Interviewer: The target is a DUF4180 domain-containing protein from Spirochaetia.

Its sequence: MRFEIIERQGMSIARVKSHHVLIRDVDTALDLMADAYYQAKTRRLILDADAFDPRFFDLSTRLAGDILQKFVTYSVKLAIVGSFSQVTSKSLRDFIRESNQGTDIFFCNSDDEAVQRLAM

The starting minibinder: MEKMTIKELYREFEKYFFEFNPDDPEIDEAAASYYDQFKELRKSSSSDPEEFVERLRELLEEFIKAMQ

Folding the sequences together gives this model.
Amino acid sequence: MRFEIIERQGMSIARVKSHHVLIRDVDTALDLMADAYYQAKTRRLILDADAFDPRFFDLSTRLAGDILQKFVTYSVKLAIVGSFSQVTSKSLRDFIRESNQGTDIFFCNSDDEAVQRLAM
Amino acid sequence: MEKMTIKELYREFEKYFFEFNPDDPEIDEAAASYYDQFKELRKSSSSDPEEFVERLRELLEEFIKAMQ
């Protein structure tokens, strides 16, 4: 796991890169938030969609709700980068749309979009 | 910390790490060390449940004291 620090508009953003799944449950999400704060001194994270256990994107598992609630609770802003324009599930599309209307959790199709959303 | 469940102990550790961290470099370094110890202890949680609870309680008490 590697943190690339992006400085934008006076804000530090940690871009997390990994060759394997990093977030499998609430405990691993909290561990990543802690590592980002200690190593990068930021509460603004960018993750690839591939860094999440696939069950995260199956809303019936409640995994997304449980994990993302911790990000919101501890004021950690998160952008997830993936091919979200290709999502076919109506419930997941609605979830993504509602999340993107907020200020904390963003589902983005590119790193540039993710940096833009987190720097605001 | 009488009779706290494992779930309650985890919640208290989470609370002290994420809610009471004051953005002080010396405190941040200490908090990171305690969080690493918490992660290591969590990996060994299947060996003896009663011993695990006792060790987790002791770690939490030290962490709370260090954060004050």
């Amino acid at each position: 796991m590697r943190f690339e620090i992006i400085e934008r508009q006076g804000m530090s953003i940690a871009r997390v890169k990994s060759h394997h799944v990093l977030i499998r449950d609430v405990d691993t999400a909290l561990d990543l938030m802690a590592d980002a704060y200690y190593q990068a001194k930021t509460r603004r994270l960018i993750l690839d969609a591939d860094a999440f256990d696939p069950r995260f994107f199956d809303l019936s598992t409640r995994l997304a709700g449980d994990i993302l609630q911790k990000f919101v609770t501890y004021s950690v802003k998160l952008a997830i980068v993936g091919s979200f324009s290709q999502v076919t599930s109506k419930s997941l599309r609605d979830f993504i749309r509602e999340s993107n209307q907020g200020t904390d959790i963003f589902f983005c199709n590119s790193d540039d979009e993710a940096v833009q959303r987190l720097a605001m | 910390m009488e009779k706290m469940t494992i779930k309650e102990l985890y919640r208290e550790f989470e609370k002290y790490f994420f809610e009471f961290n004051p953005d002080d470099p010396e405190i941040d370094e200490a908090a990171a060390s305690y969080y690493d110890q918490f992660k290591e202890l969590r990996k060994s949680s299947s060996s003896d449940p009663e011993e695990f609870v006792e060790r987790l309680r002791e770690l939490l008490e030290e962490f709370i004291k260090a954060m004050q």

Designer: All structures and binding changes here are computed predictions, unconfirmed by measurement.

Interviewer: The binder's Glu19, in helix 1, rests against target Tyr74. Would Glu19Leu be predicted to help or hurt?

Designer: Hurt. The model no longer places the binder reliably. Leucine could plausibly lie against a ring, so the lost charge may matter, but the contacts don't settle that.

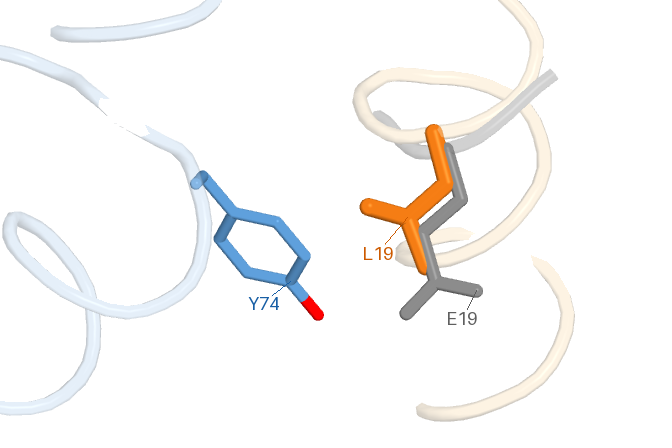
Glu19Leu beside target Tyr74, with the old side chain gray, the new one orange and the target blue. Here and below, any dashes link polar atoms that lie close in one sampled model; only those that persist from model to model count as bonds in the text.

Interviewer: Next is Arg11Ala + Glu14Asp + Phe18Ile + Asp28Leu. Arg11 has no stable contact. On the target, Glu14 touches Leu30, pairs with Lys70 and hydrogen-bonds to Tyr74; Phe18 covers Leu30, Met33, Ala34 and Tyr74; Asp28 pairs with Lys41. A predicted improvement or a liability?

Designer: A liability, with no dependable placement. Shortening one acid, removing another and shrinking the hydrophobic anchor could each contribute.

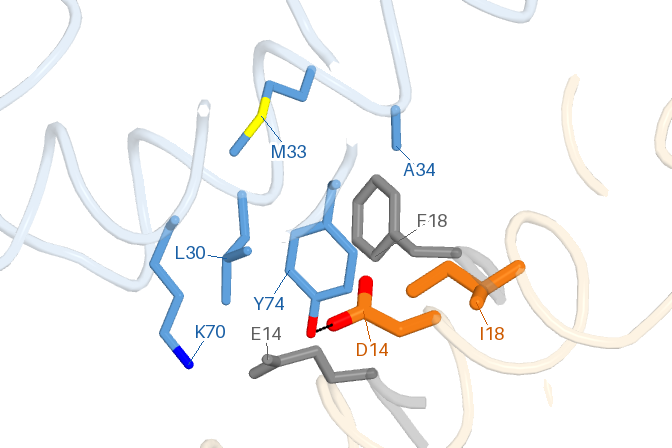
Phe18Ile and Glu14Asp with target Leu30, Met33, Ala34, Lys70 and Tyr74.

Interviewer: Consider Glu19Phe + Asp28Gly + Glu29Lys + Arg42Lys. The old residues respectively touch target Tyr74, pair with Lys41, graze Tyr38 and pair with Asp31. Does predicted binding go down?

Designer: Yes, and the binding mode becomes uncertain. Glycine cannot keep the salt bridge and may loosen helix 2, though no substitution is isolated.

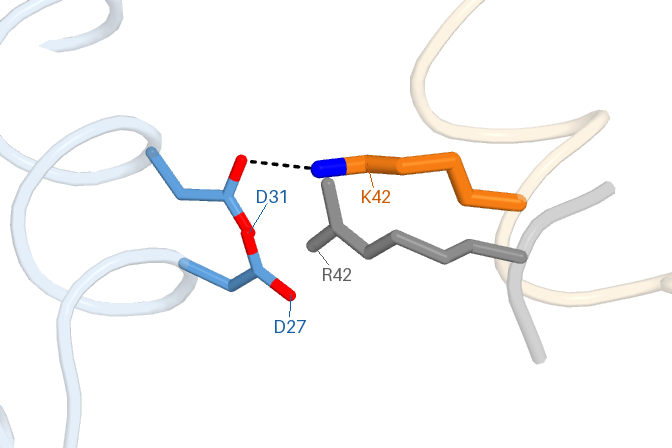
Arg42Lys near target Asp27 and Asp31.

Interviewer: The binder's Tyr35, in helix 2, lies against target Asp31 and Ala34, hydrogen-bonding to Asp31. Characterise the predicted outcome of Tyr35Val.

Designer: Impaired binding, with no convincing complex. Valine probably lacks the reach to cover that surface, and has no hydroxyl to offer.

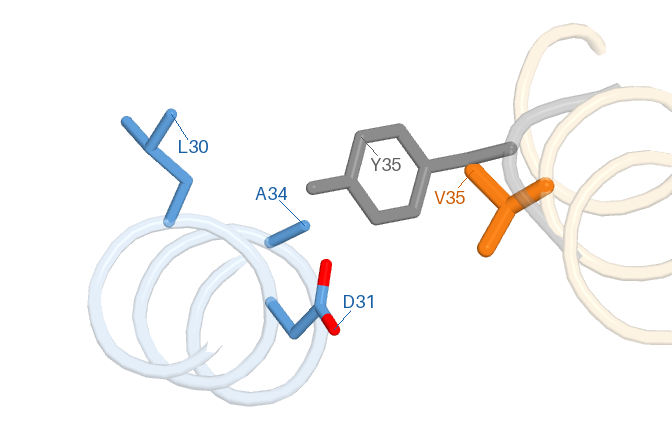
Tyr35Val overlaid on the earlier pose, with target Leu30, Asp31 and Ala34.

Interviewer: Lys15Ile + Phe17Trp + Tyr35Glu changes that tyrosine again, plus residues that brush target Tyr74 and contact Ala34, respectively. In what direction, if any, would modelled binding move?

Designer: Downward, and the docking is unresolved. Glutamate would face target Asp31, suggesting repulsion on top of the lost ring, but the other substitutions may share the blame.

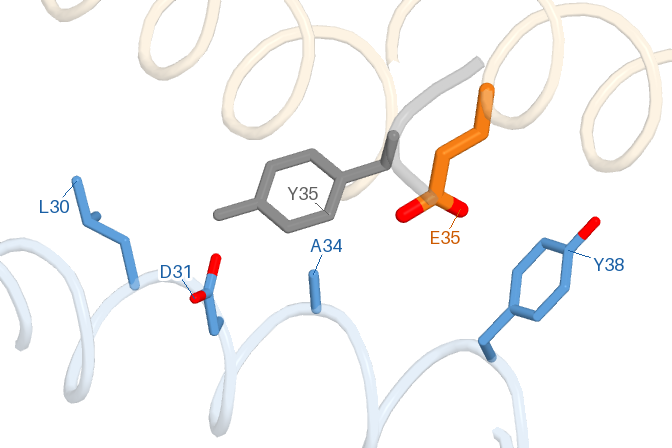
Tyr35Glu with target Leu30, Asp31, Ala34 and Tyr38.

Interviewer: Glu14Ile + Phe17Trp + Phe18Trp + Glu19Gln alters the helix 1 face that meets target Leu30, Met33, Ala34, Lys70 and Tyr74. Is it expected to help or hurt?

Designer: Hurt. No trustworthy arrangement emerges. Two tryptophans may crowd the interface, while isoleucine cannot pair with target Lys70.

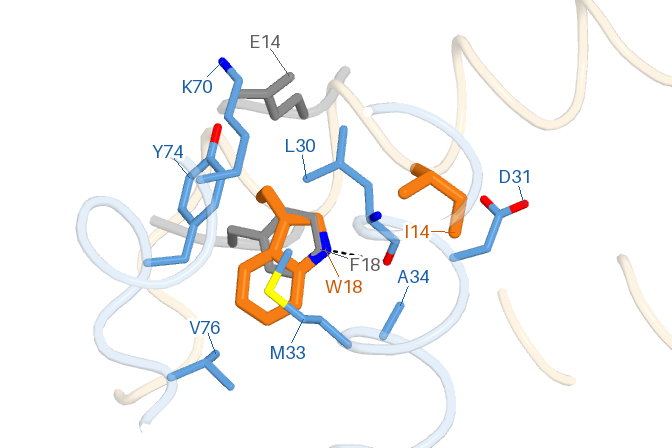
Phe18Trp and Glu14Ile with target Leu30, Met33, Ala34, Lys70 and Tyr74.

Interviewer: The binder's Val53, in helix 3, makes no lasting target contact. Does Val53Gln improve predicted binding, or is it a liability?

Designer: It improves it greatly and becomes the running best. Gln53 also stays off the target, but the binder's Phe17 leaves target Ala34 and gains a backbone hydrogen bond to Tyr38. Glutamine favors helices more than valine does, so the effect may be indirect; the contacts don't explain its size.

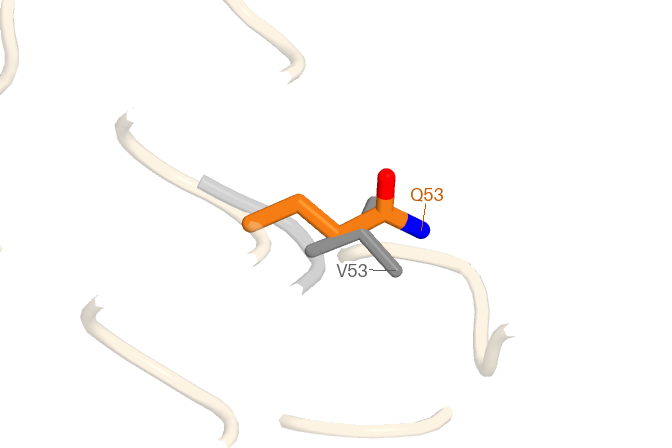
Val53Gln, with no target residue close enough to draw.

Interviewer: Now Phe18Leu + Ala32Ser + Arg42Glu. Phe18 covers the target's hydrophobic patch around Leu30, Ala32 touches target Tyr38, and Arg42 pairs with target Asp31. Does predicted binding fall?

Designer: Yes, sharply, leaving no reliable pose. Turning a salt bridge into two facing acids is the likeliest cause, though it isn't tested alone.

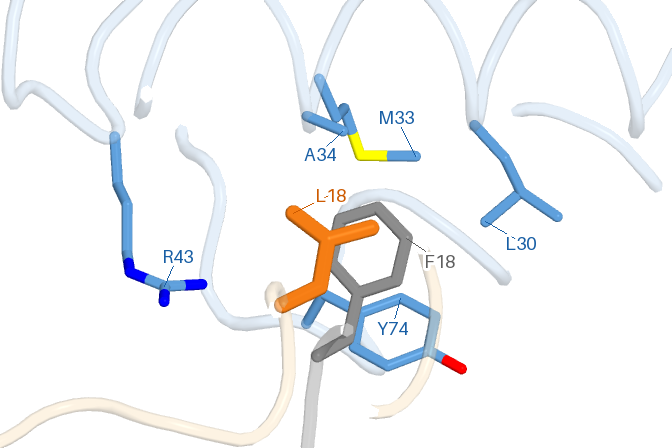
Phe18Leu with target Leu30, Met33, Ala34, Arg43 and Tyr74.

Interviewer: In the running best, the binder's Lys15 has no consistent partner. Characterise the predicted outcome of Lys15Glu.

Designer: Severely impaired binding, with the binder's position uncertain. Placing another acid beside its Glu14 and Glu19 may be unfavorable, but no lost Lys15 contact accounts for it.

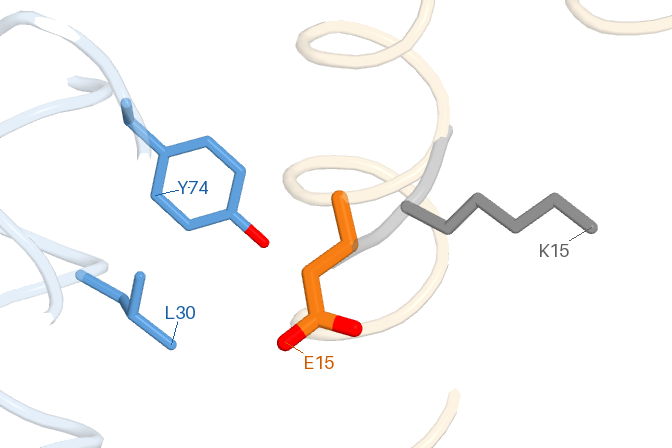
Lys15Glu near target Leu30 and Tyr74.

Interviewer: Take Glu14Leu + Lys15Glu + Phe17Leu + Phe18Leu. Glu14 holds target Leu30, Lys70 and Tyr74, Lys15 is free, Phe17 meets target Tyr38, and Phe18 covers the hydrophobic patch. Which way, if any, does modelled binding move?

Designer: Upward, giving a new running best. The binder shifts, and Glu15 takes over Glu14's contacts, including the Lys70 salt bridge and Tyr74 hydrogen bond. Leu14 lies against target Leu30 and Asp31, while Leu17 and Leu18 keep their predecessors' partners.

The binder's Lys7, Tyr10 and Arg11 gain contacts with target Asp27, Asp31 and Val26, respectively, while its Glu19 contact with Tyr74 and loop hydrogen bonds to Tyr37 and Tyr38 disappear. Lys15Glu fares badly alone, so it may need position 14 to give up its acid. The group shares the credit.

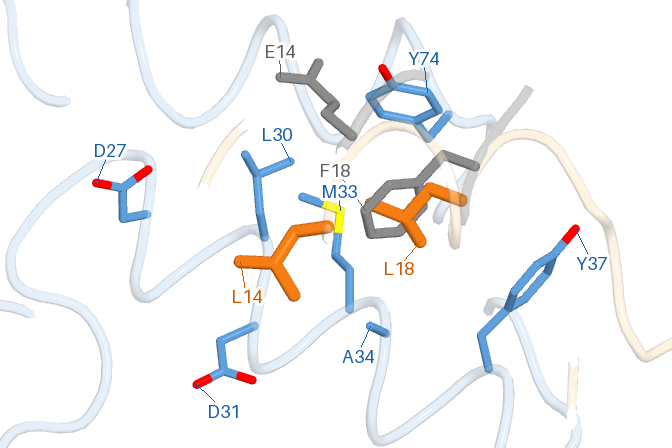
Phe18Leu and Glu14Leu with target Leu30, Asp31, Met33, Ala34 and Tyr74.

Interviewer: Next, Leu14Tyr + Ile27Trp + Ala31Ile + Arg42Lys. Leu14 touches target Leu30 and Asp31, Ile27 has no regular partner, Ala31 meets target Tyr38, and Arg42 pairs with target Asp31. Would the model have it help or hurt?

Designer: Hurt, badly. Tyr14 adds a hydrogen bond to target Asp31, Ile31 and Lys42 retain the old contacts, and Trp27 finds none. But the binder's Tyr10 loses its bond to Asp31, and Glu15 loses its Leu30 contact and Tyr74 bond. The added bulk may disturb the fit.

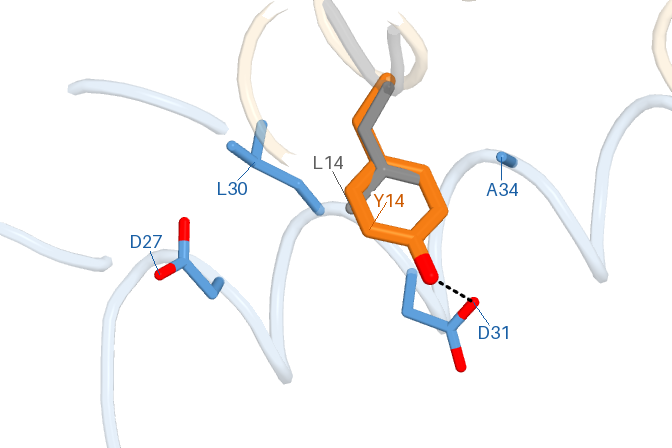
Leu14Tyr with target Asp27, Leu30, Asp31 and Ala34.

Interviewer: What about Tyr10Glu + Asn21Asp + Ala32Ser? Tyr10 hydrogen-bonds to target Asp31, the loop's Asn21 skims target Tyr37 and Arg43, and Ala32 touches target Tyr38. Improvement or liability, by prediction?

Designer: An improvement, and this becomes the running best. Ser32 hydrogen-bonds to target Lys41, Asp21 remains a glancing contact, and Glu10 lets go of the target. The new hydroxyl, or extra negative charge near target Arg43, may outweigh the lost bond; the variant cannot separate them.

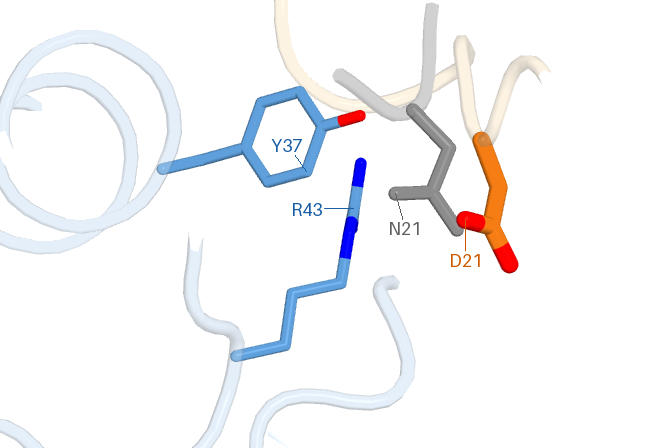
Asn21Asp near target Tyr37 and Arg43.

Interviewer: Consider Leu14Ile + Glu15Leu + Leu18Phe + Asp28Glu. On the target, Leu14 meets Leu30 and Asp31, Glu15 bonds to Lys70 and Tyr74, Leu18 fills the hydrophobic patch, and Asp28 pairs with Lys41. Does expected binding drop?

Designer: Yes, steeply. The binder shifts: Ile14 moves to target Ala34 and Tyr37, and Phe18 trades Leu30 and Ala34 for Tyr37, Arg43 and Val76. Leu15 keeps only nonpolar contacts, and Glu28 disengages. The binder's Arg11 gains a salt bridge to target Asp31, but those to Lys70 and Lys41 vanish, as does Lys7's to Asp27, which probably costs more.

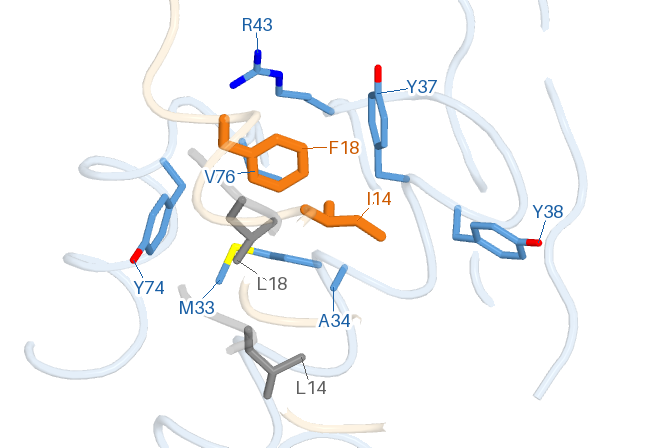
Leu18Phe and Leu14Ile with target Met33, Ala34, Tyr37, Arg43, Tyr74 and Val76.

Interviewer: The binder's Ser33, in helix 2, doesn't engage the target. Characterise the predicted outcome of Ser33Asp.

Designer: Essentially unchanged binding, so it isn't kept. Its neighbor Ser32 picks up target Tyr38, but the new aspartate finds no partner, which likely explains the indifference.

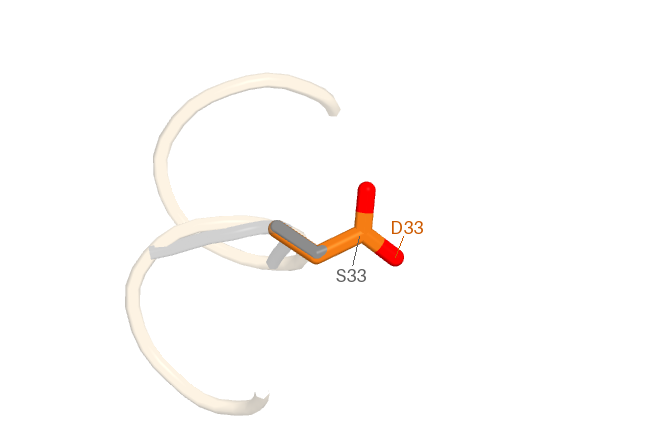
Ser33Asp, with no target residue near enough to show.

Interviewer: In Glu19Gly + Asp23Tyr + Met67Leu, Glu19 only grazes target Tyr74, and the other two have no persistent contacts. In what direction, if any, would predicted binding move?

Designer: It stays about level, and the running best stands. The new residues remain peripheral. The binder's Asp28 and Ser32 gain contacts with target Tyr37 and Tyr38, while Phe20 loses a backbone bond to target Arg43. Glu19 seems to matter less in this pose than at the start.

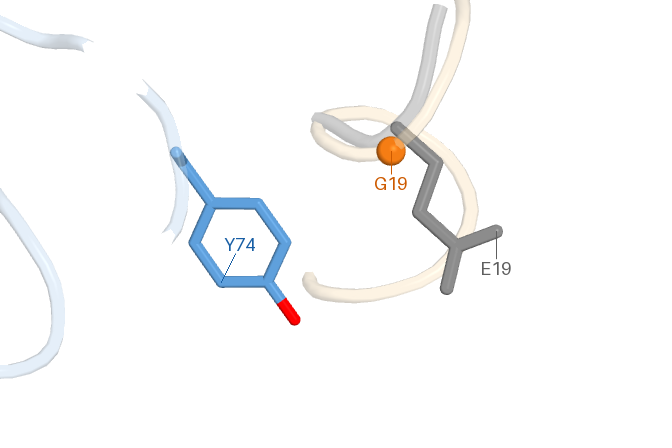
Glu19Gly beside target Tyr74.

Interviewer: Take Arg11Ser + Leu17Trp + Leu18Ile + Arg42Ala. The arginines pair with target Asp27 and Asp31, respectively, and Arg11 also touches Val26 and Leu30. Leu17 meets target Tyr38, and Leu18 sits in the hydrophobic patch. Is it predicted to help or hurt?

Designer: Hurt, greatly, with no credible complex. Removing two salt bridges while reshaping both leucines probably takes away too much.

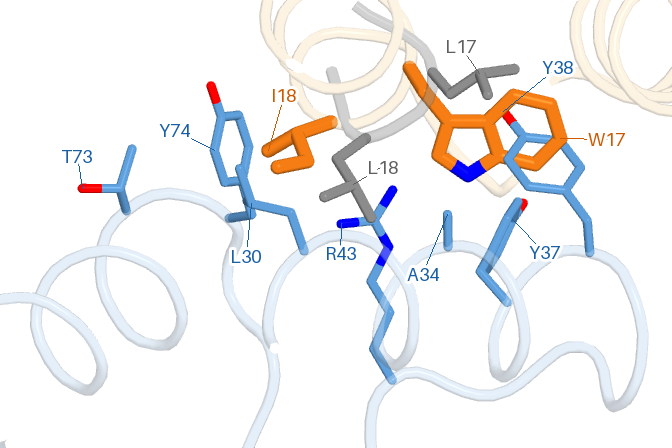
Leu18Ile and Leu17Trp overlaid on the earlier pose, with target Leu30, Ala34, Tyr38, Arg43 and Tyr74.

Interviewer: Which design is best overall?

Designer: The one carrying Tyr10Glu + Glu14Leu + Lys15Glu + Phe17Leu + Phe18Leu + Asn21Asp + Ala32Ser + Val53Gln. Its predicted binding is far better than the start's, with a confidently modelled interface.

Its sequence: MEKMTIKELEREFLEYLLEFDPDDPEIDEAASSYYDQFKELRKSSSSDPEEFQERLRELLEEFIKAMQ

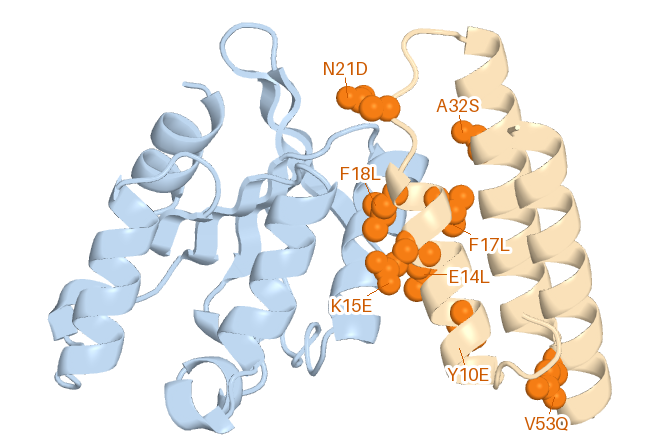
The final complex, with the target pale blue, the binder pale orange and side chains that differ from the start as orange spheres.

Interviewer: What does this target want from a binder?

Designer: The predictions favor moderate hydrophobic side chains ringed by matched charges. Binder leucines at 14, 17 and 18 cover target Leu30, Met33, Ala34, Tyr38 and Tyr74, while the binder's Tyr35 spans Ala34, Asp35, Tyr38 and Gln39, hydrogen-bonding to Asp35 and Gln39.

Positive residues at binder positions 7, 11, 39 and 42 meet target Asp27, Asp31 and Asp35. One acid on helix 1, at 15 when 14 is leucine, serves target Lys70 and Tyr74, and the binder's Asp28 and Ser32 hold target Lys41. Away from the interface, glutamine is favored over valine at 53.

The predictions disfavor shrinking Tyr35, adding Glu15 while Glu14 remains, and making Glu19 hydrophobic in the starting pose. They also caution against tryptophan at 17 or 18, isoleucine at 18 and acids facing target Asp31, though those appear only alongside other substitutions.